# Reading a Two-Helix Binder, One Edit at a Time

The surface in play here is a patch of strands and neighboring loops, where oily and aromatic side chains sit among charged ones. It belongs to a DUF2118 domain-containing protein from Thermoprotei. The binder covering it is a 67-residue minibinder whose two helices supply most of the contacts. Nobody has measured binding here: every structure and every outcome below comes from a structure prediction model.

Target sequence: MVLRMSETNPYNYPQIYVEEDKDKIDPGSKVIFEKNDRTFCLVKYDREEVFKGNVVKRLFASKPYETAYEEIVDLEKAEITKSFIVYAPKRKTYILVEKGSNVQLLDIVGLKIFLAIEEGDRVKEGDIIGYQVTGKFEVRNIISNGEGVVAYIGTVFEEIQHYIVVLVGEENVREINVTEC

Starting binder sequence: DLEEDLRILLEIKQQMQKRFRRRMASGQMSPEREEHYMKQFASGFESIEEIIRRLLERRREEDREEQ

Folding the sequences together gives this model.
């Protein structure tokens, strides 16, 4: 029998779950809920089942990864506006970032950009975070202006490549365990 | 240096292919997003292969000149 899960594997791709009201989450969608004992459960959303027998502190709704910056980041203030959880496929870990965390944003715009960072990577100012190939067929380094842990890499839907990288200070990074319940 | 540039570009090419396969297999993108991503990948991949091709030619020429 061929393993059908190998045709799509969501754990090869970063995932984001954004804090949301119980009434705004589509039934059957993926959610992570936080219990009163600080444990986190990943389920398909069934409102009655989630709240039956559980003290639910918060719900984090699955969102389209590339555009989640529109909900979670105030780009002008460099602030996190909603708490969120990112699954980092490289490290195979979940990272929780709280609303109100101050962050550093890397705004990377251009043509022929190849990022060398992934979610969960630690970055120092001056690190090479990617490469750009010029019209003269030269490789230029893209250098980080900030430092922290890469919590999220957003993609602005434009004709040119445009990445928004959220760096969170190590003191604000929480690696959490998420279990399927 | 030519050898270092080749090393970096081959690494970029490998990572581009790996990332492309993962994302296309993830089931996490809308059809519009998939089409956009495929176009960006094709353009970037063609560029990387052309640059690698040119650097390999330069290396071959340098090897001749050292004789």
């Amino acid at each position: 029998m061929v393993l059908r899960m190998s045709e799509t594997n969501p754990y090869n791709y970063p995932q984001i779950y954004v804090e949301e009201d119980k009434d705004k989450i589509d039934p059957g969608s993926k959610v992570i809920f936080e219990k009163n004992d600080r444990t986190f459960c990943l389920v398909k959303y069934d409102r009655e089942e989630v709240f039956k027998g559980n003290v639910v502190k918060r719900l984090f709704a699955s969102k389209p990864y590339e555009t989640a910056y529109e909900e979670i980041v105030d780009l002008e203030k460099a602030e996190i506006t909603k708490s969120f959880i990112v699954y980092a496929p490289k490290r195979k870990t979940y990272i929780l970032v709280e609303k109100g965390s101050n962050v550093q944003l890397l705004d990377i715009v251009g043509l022929k950009i190849f990022l060398a960072i992934e979610e969960g990577d630690r970055v120092k100012e001056g690190d090479i975070i990617g490469y750009q190939v010029t019209g003269k067929f030269e490789v230029r380094n893209i250098i980080s202006n900030g430092e922290g842990v890469v919590a999220y890499i957003g993609t602005v839907f434009e004709e040119i490549q445009h990445y928004i990288v959220v760096l969170v200070g190590e003191e604000n990074v929480r690696e959490i365990n998420v279990t399927e319940c | 240096d030519l050898e270092e540039d080749l090393r970096i570009l081959l690494e970029i090419k490998q990572q581009m292919q790996k990332r492309f396969r993962r994302r296309m297999a993830s089931g996490q993108m809308s059809p519009e997003r998939e089409e956009h991503y495929m176009k960006q990948f094709a353009s970037g991949f063609e560029s990387i292969e052309e640059i690698i091709r040119r650097l390999l030619e330069r290396r071959r020429e340098e090897d001749r000149e050292e004789q």

For this starting binder, the model offers no pose worth trusting, so its original contacts can't be read. Each candidate is compared with the parent sequence, meaning the best design so far.

## Arg54Glu

Residue 54 sits on the binder's helix 2. The edit swaps a positive side chain for a negative one, and what the arginine touched is unknown.

It is Arg54Glu whose consequences for binding are reported here: binding is predicted to improve by a large margin. The edit is carried forward. A confident pose appears, with Glu54 resting against the target's Phe137. That contact alone hardly explains so large a gain; removing a positive charge near the target's Lys136 may help.

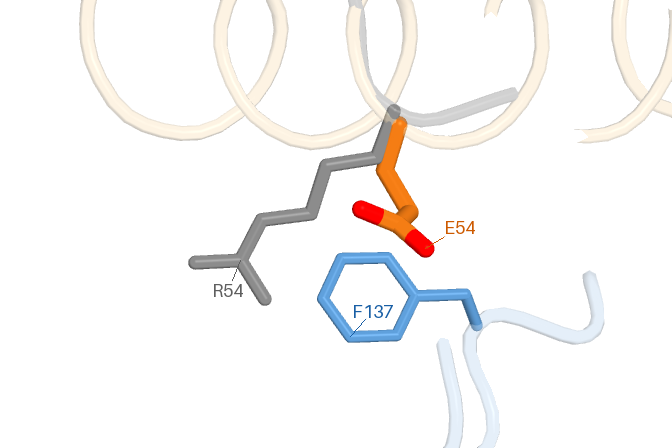
Close-up of Arg54Glu, with the old binder laid onto the new pose: old side chain gray, new one orange, and the target's Phe137 blue. These views use one predicted model apiece and draw its polar contacts as dashes; the text goes by what most predictions agree on, which may be fewer bonds.

## Asp5His/Gly44Ser/Glu54Val/Leu55Asn

On helix 1, Asp5 packs against the target's Val139 and hydrogen-bonds to its backbone. On helix 2, Gly44 lightly meets Phe114, Glu54 lies on Phe137, and Leu55 just reaches Phe137.

Against the target, this four-edit variant is predicted to perform far worse than the parent sequence, which stays in place. The binder adopts a different pose. Ser44 packs on Phe114, but His5, Val54 and Asn55 hold no steady contact with the target. Losing Asp5's hydrogen bond probably contributes, though the four edits can't be separated.

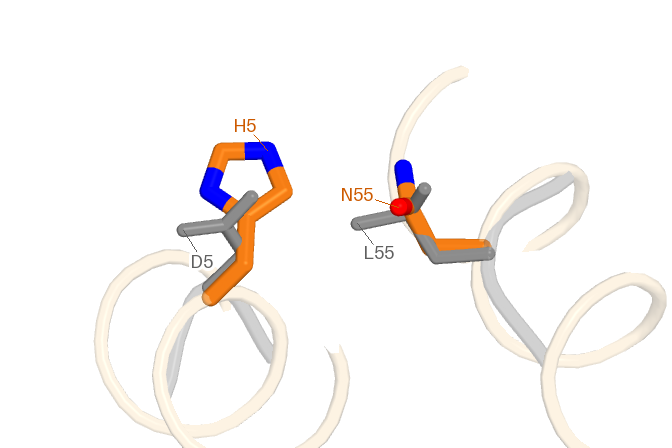
Close-up of Asp5His and Leu55Asn, with the old binder laid onto the new pose; no target residue is close enough to be drawn.

## Arg19Tyr/Arg58Tyr

Both arginines are busy. Arg19, on helix 1, packs on the target's Glu118 and forms a salt bridge with it. Arg58, on helix 2, hydrogen-bonds to the backbone of Lys136 and covers Phe137.

The effect of Arg19Tyr/Arg58Tyr on binding is predicted to be strongly detrimental, and the parent sequence is kept. No reliable pose remains to show what the tyrosines do. A likely factor is charge: neutral tyrosine cannot replace Arg19's salt bridge.

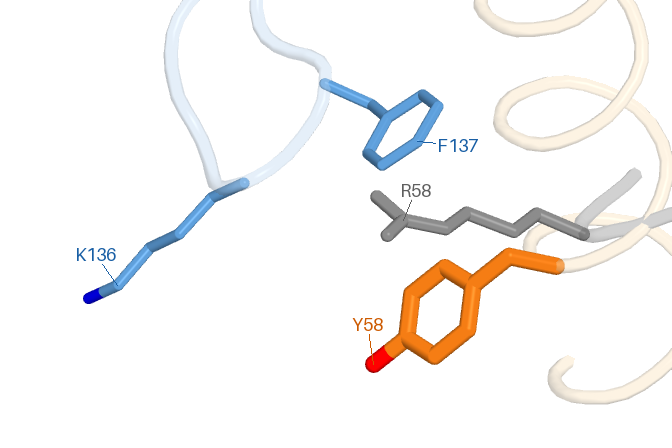
Close-up of Arg58Tyr, with the variant laid onto the earlier design's pose, beside the target's Lys136 and Phe137.

## Met16Val/Ser26Asn

Met16 lies on helix 1 against the target's Phe114. Ser26, in the loop between the helices, packs on Asn12.

The model's verdict on Met16Val/Ser26Asn is that binding worsens greatly, so neither edit is kept. The pose is no longer dependable, leaving the new contacts unknown. Valine is shorter than methionine and may fill the space by Phe114 less well, but the asparagine could equally be at fault.

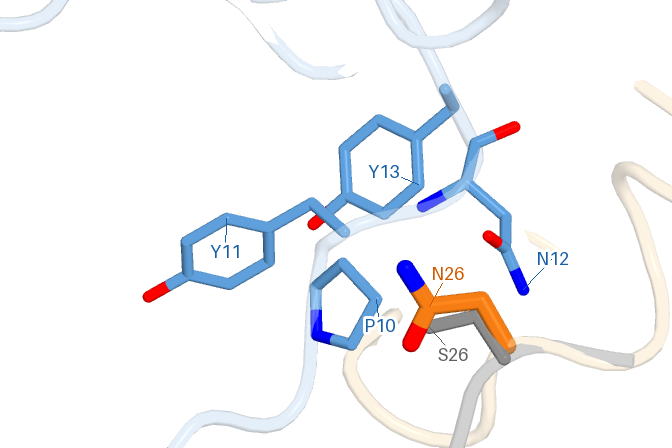
Close-up of Ser26Asn, with the variant laid onto the earlier design's pose, near the target's Pro10, Tyr11, Asn12 and Tyr13.

## Ile12Arg/Ile48Thr

These isoleucines approach the same target residue from different helices. Ile12, on helix 1, packs on Phe114 and Tyr131; Ile48, on helix 2, packs on Phe114.

Against the target, the Ile12Arg/Ile48Thr variant is predicted to perform far worse than the parent sequence, which remains unchanged. The model cannot place this candidate with confidence. Putting a charge and a polar group where two oily side chains met aromatic rings is a plausible cause.

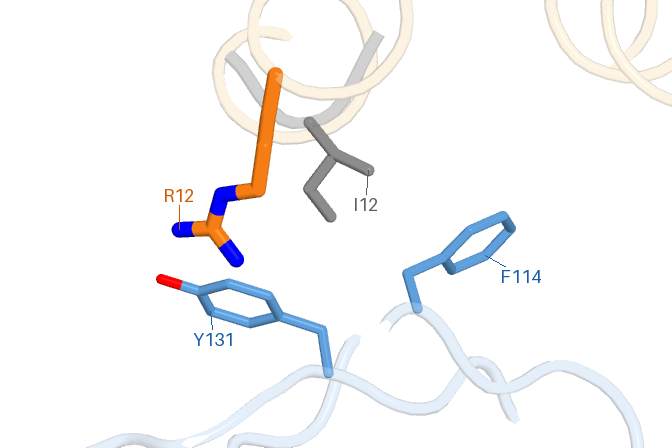
Close-up of Ile12Arg, with the variant laid onto the earlier design's pose, facing the target's Phe114 and Tyr131.

## Ile48His/Ile51Leu

Both edits fall on helix 2. Ile48 packs on the target's Phe114, while Ile51 reaches Phe114, Val133 and Phe137.

The effect of Ile48His/Ile51Leu on binding is predicted to be heavily detrimental, and the parent sequence stands. Again the pose is too uncertain to read. Histidine is more polar than isoleucine, which may weaken the oily contact, but the part played by the gentler leucine swap remains open.

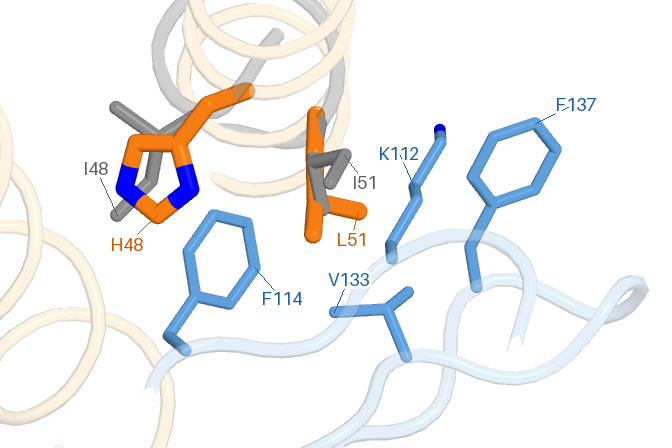
Close-up of Ile51Leu and Ile48His, with the target's Lys112, Phe114, Val133 and Phe137.

## Ile8Thr/Ala25Val/Gln28Leu/Ile51Asp

Ile8, on helix 1, packs on the target's Tyr131 and Val139. Ala25, near that helix's end, only grazes Asn12, and Gln28, in the loop, packs on Tyr11. Ile51 spans Phe114, Val133 and Phe137 from helix 2.

For this quartet, binding is predicted to worsen sharply, and none of the edits is adopted. No trustworthy interface emerges. Aspartate's negative charge is a poor match for the oily group around Ile51, a likely contributor among four simultaneous changes.

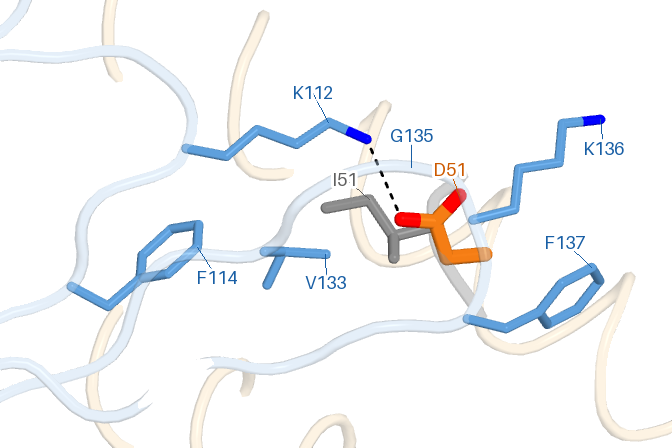
Close-up of Ile51Asp, with the target's Lys112, Phe114, Val133, Gly135, Lys136 and Phe137.

## Ile12Val/Gln15Met

Two helix 1 positions change. Ile12 packs on the target's Phe114 and Tyr131, while Gln15 has no steady partner.

Against the target, the Ile12Val/Gln15Met variant is predicted to perform better than the running best, and becomes the new parent sequence. Val12 keeps both aromatic contacts, and Met15 now packs on Ala116. The added nonpolar contact from Met15 may help, although the two edits were not tested apart.

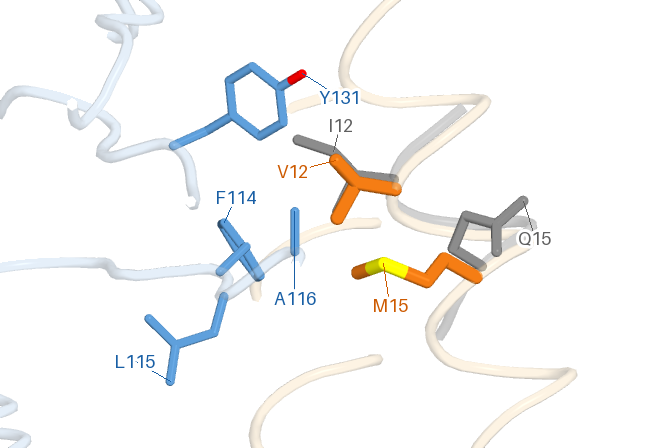
Close-up of Ile12Val and Gln15Met, with the target's Phe114, Leu115, Ala116 and Tyr131.

## Asp5Phe/Ser26Asn

Asp5 packs on the target's Val139 and hydrogen-bonds to its backbone. Ser26 packs on Asn12 from the loop.

The effect of Asp5Phe/Ser26Asn on binding is predicted to be severely detrimental, so the parent sequence holds. The model loses confidence in the pose. Phenylalanine's side chain cannot supply the hydrogen bond that aspartate made, a probable cost, but Ser26Asn may also contribute.

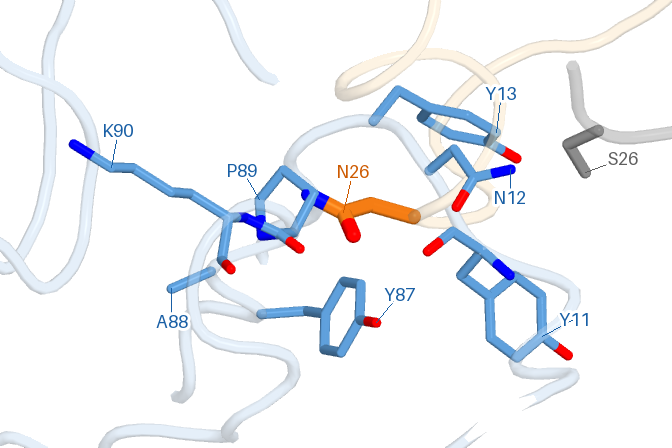
Close-up of Ser26Asn, with the variant laid onto the earlier design's pose, near the target's Tyr11, Asn12, Tyr13, Tyr87, Ala88, Pro89 and Lys90.

## Arg22Leu

Arg22, on helix 1, packs on the target's Lys90 and forms a salt bridge with Glu118. This edit stands alone.

It is Arg22Leu whose consequences for binding are reported here: binding is predicted to worsen greatly. The arginine stays. Leu22 packs on Asn12 and Tyr13 as the pose shifts. Arg19 pairs with Glu119, and Arg23 packs on and pairs with Glu66, but Asp5 loses its hydrogen bond to Val139's backbone, and Arg19 loses its hydrogen bond to Leu115's backbone and its packing on Glu118. Leucine's lack of charge, which rules out the original salt bridge, likely matters.

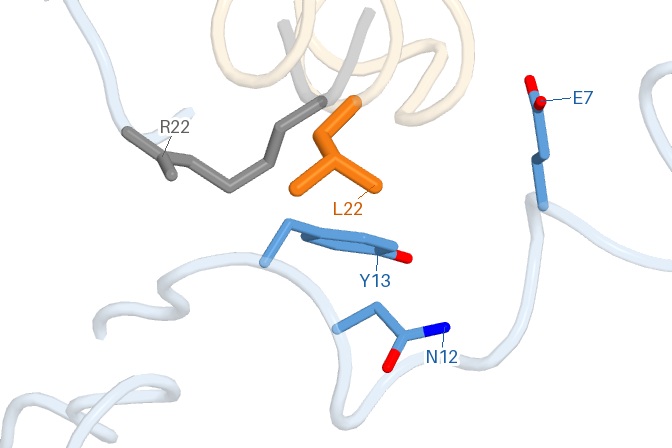
Close-up of Arg22Leu, with the old binder laid onto the new pose, near the target's Glu7, Asn12 and Tyr13.

## Ile51Thr

Ile51 on helix 2 gets a test of its own. In the parent sequence it packs on the target's Phe114, Val133 and Phe137.

Against the target, the Ile51Thr variant is predicted to perform worse than the running best, and the parent sequence is retained. Thr51 still meets Val133 and Phe137 but drops Phe114; elsewhere, Ser47 loses a hydrogen bond to Lys112. The smaller, more polar threonine probably suits this oily site less well.

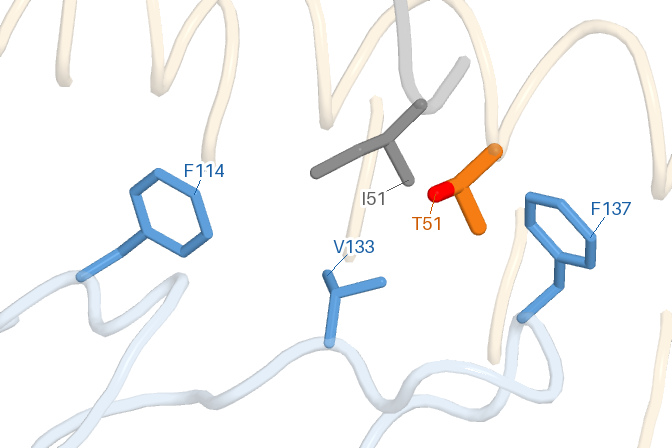
Close-up of Ile51Thr, with the target's Phe114, Val133 and Phe137.

## Ala25Ser

Ala25, near the end of helix 1, only skims the target's Asn12. The edit adds a small polar group.

The effect of Ala25Ser on binding is predicted to be neutral, and the parent sequence keeps its alanine. Ser25 does form a hydrogen bond with Asn12. Perhaps that bond merely replaces ones both partners could make with water.

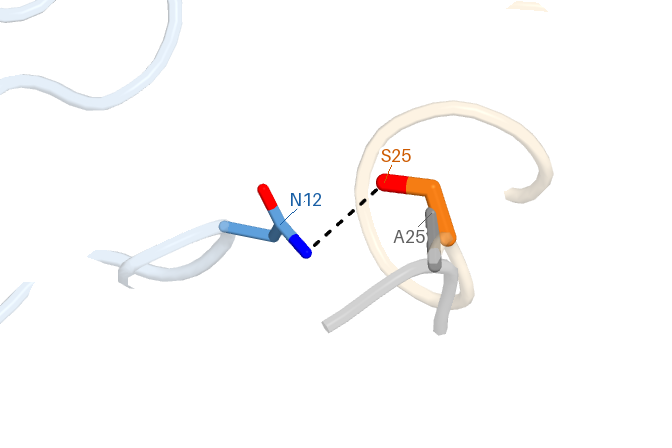
Close-up of Ala25Ser, with the target's Asn12.

## Val12Leu/Met15Leu/Ser26Tyr/Glu54Tyr

Val12 packs on the target's Phe114 and Tyr131, Met15 on Ala116, Ser26 on Asn12, and Glu54 on Phe137.

With all four edits in place, binding is predicted to worsen greatly, and the parent sequence is unchanged. Leu12 and Tyr54 keep their predecessors' partners. Leu15, however, makes only slight contact with Leu115 and Glu118, and Tyr26 only brushes Pro10 and Asn12. Elsewhere, His36 loses its hydrogen bond to Glu66, and Arg58 loses both its hydrogen bond to Lys136's backbone and its packing on Phe137. These losses fit the decline without naming a culprit.

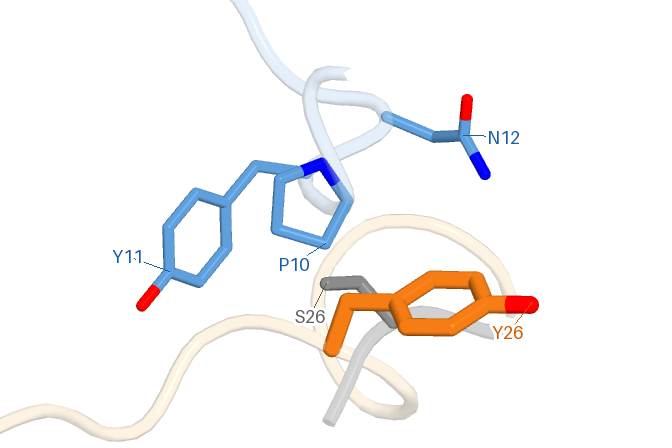
Close-up of Ser26Tyr, with the target's Pro10, Tyr11 and Asn12.

## Ile8Phe/Val12Ile/Ala25Thr/Leu55Thr

Ile8 packs on the target's Tyr131 and Val139, and Val12 on Phe114 and Tyr131. Ala25 and Leu55 make only marginal contact, with Asn12 and Phe137 respectively.

Against the target, this variant is predicted to perform far worse than the running best, so all four edits are dropped. Its pose can't be trusted. Val12Ile merely restores an earlier residue, so it is unlikely to explain the whole fall; phenylalanine's extra bulk at position 8 is one possible problem.

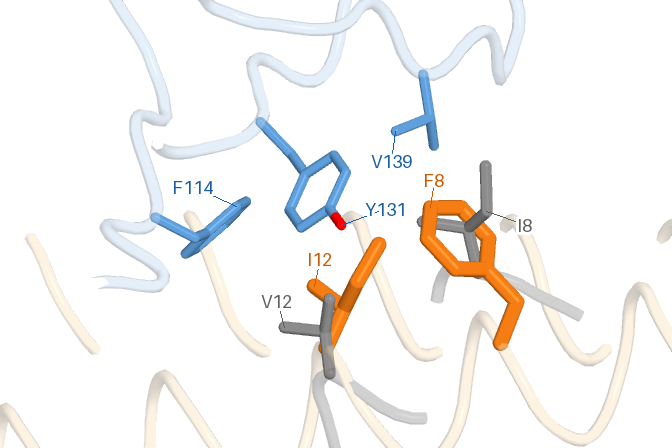
Close-up of Val12Ile and Ile8Phe, with the target's Phe114, Tyr131 and Val139.

## Met16Leu/Met29Gly/Glu34Arg/Gly44Asp

Met16 packs on the target's Phe114 from helix 1, and Met29 on Tyr13 from the loop. On helix 2, Glu34 has no steady contact and Gly44 lightly touches Phe114.

The effect of Met16Leu/Met29Gly/Glu34Arg/Gly44Asp on binding is predicted to be favorable, and all four edits are carried forward. Leu16 keeps Phe114, while Gly29 and Arg34 each make slight contact with Tyr13. Asp44 packs on Phe114 and forms a salt bridge with Lys112, though Ser47 loses its hydrogen bond to that lysine. The new pairing of opposite charges may help, but its share is not isolated.

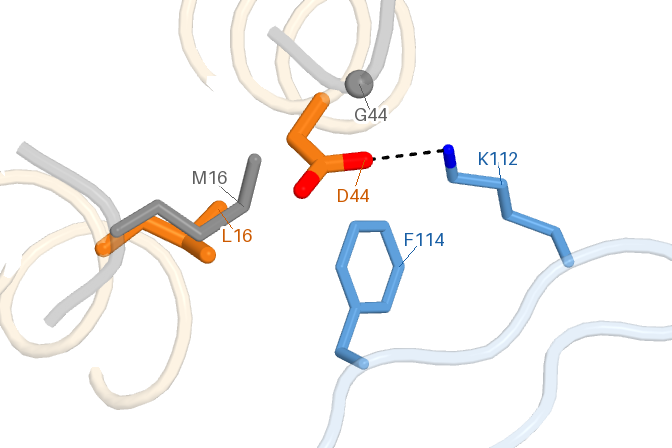
Close-up of Gly44Asp and Met16Leu, with the target's Lys112 and Phe114.

## The best design

This last candidate is the overall best, predicted to bind far better than the starting binder, with a confident modelled interface.

Final binder sequence: DLEEDLRILLEVKQMLQKRFRRRMASGQGSPERREHYMKQFASDFESIEEIIRELLERRREEDREEQ

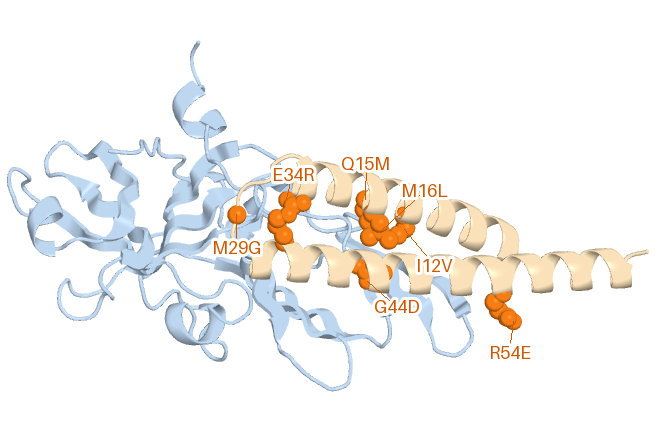
The whole final complex, with the target pale blue, the binder pale orange, and side chains that differ from the start shown as orange spheres.

## What this target wants from a binder

The predictions favor an oily core facing the target's Phe114, Tyr131, Val133 and Val139. Binder positions 8, 12, 16, 48 and 51 carry it. Isoleucine at 51 has the clearest support, since threonine alone is predicted to be worse there. Position 12 keeps its contacts as isoleucine, valine or leucine, while arginine appears only in a failed pair. Polar replacements at 8 and 48 also fare badly, but always in company. Met15 extends the nonpolar contact to Leu115 and Ala116.

Around that core, the predictions favor well-placed charge. Arg22, facing Glu118 and Lys90, is supported by a single edit. Arg19 and Arg58 look worth keeping, though they were only replaced together. Asp5 seems valuable for its hydrogen bond to Val139's backbone, and Asp44 for its pairing with Lys112. At position 54, glutamate is clearly favored over arginine; valine and tyrosine appear only in losing combinations.

Near Asn12, extra polarity promises little: serine at 25 is neutral, and changes at Ser26 never accompany a gain. The main things to avoid are polar or charged groups within the oily core and the loss of arginines that meet Glu118.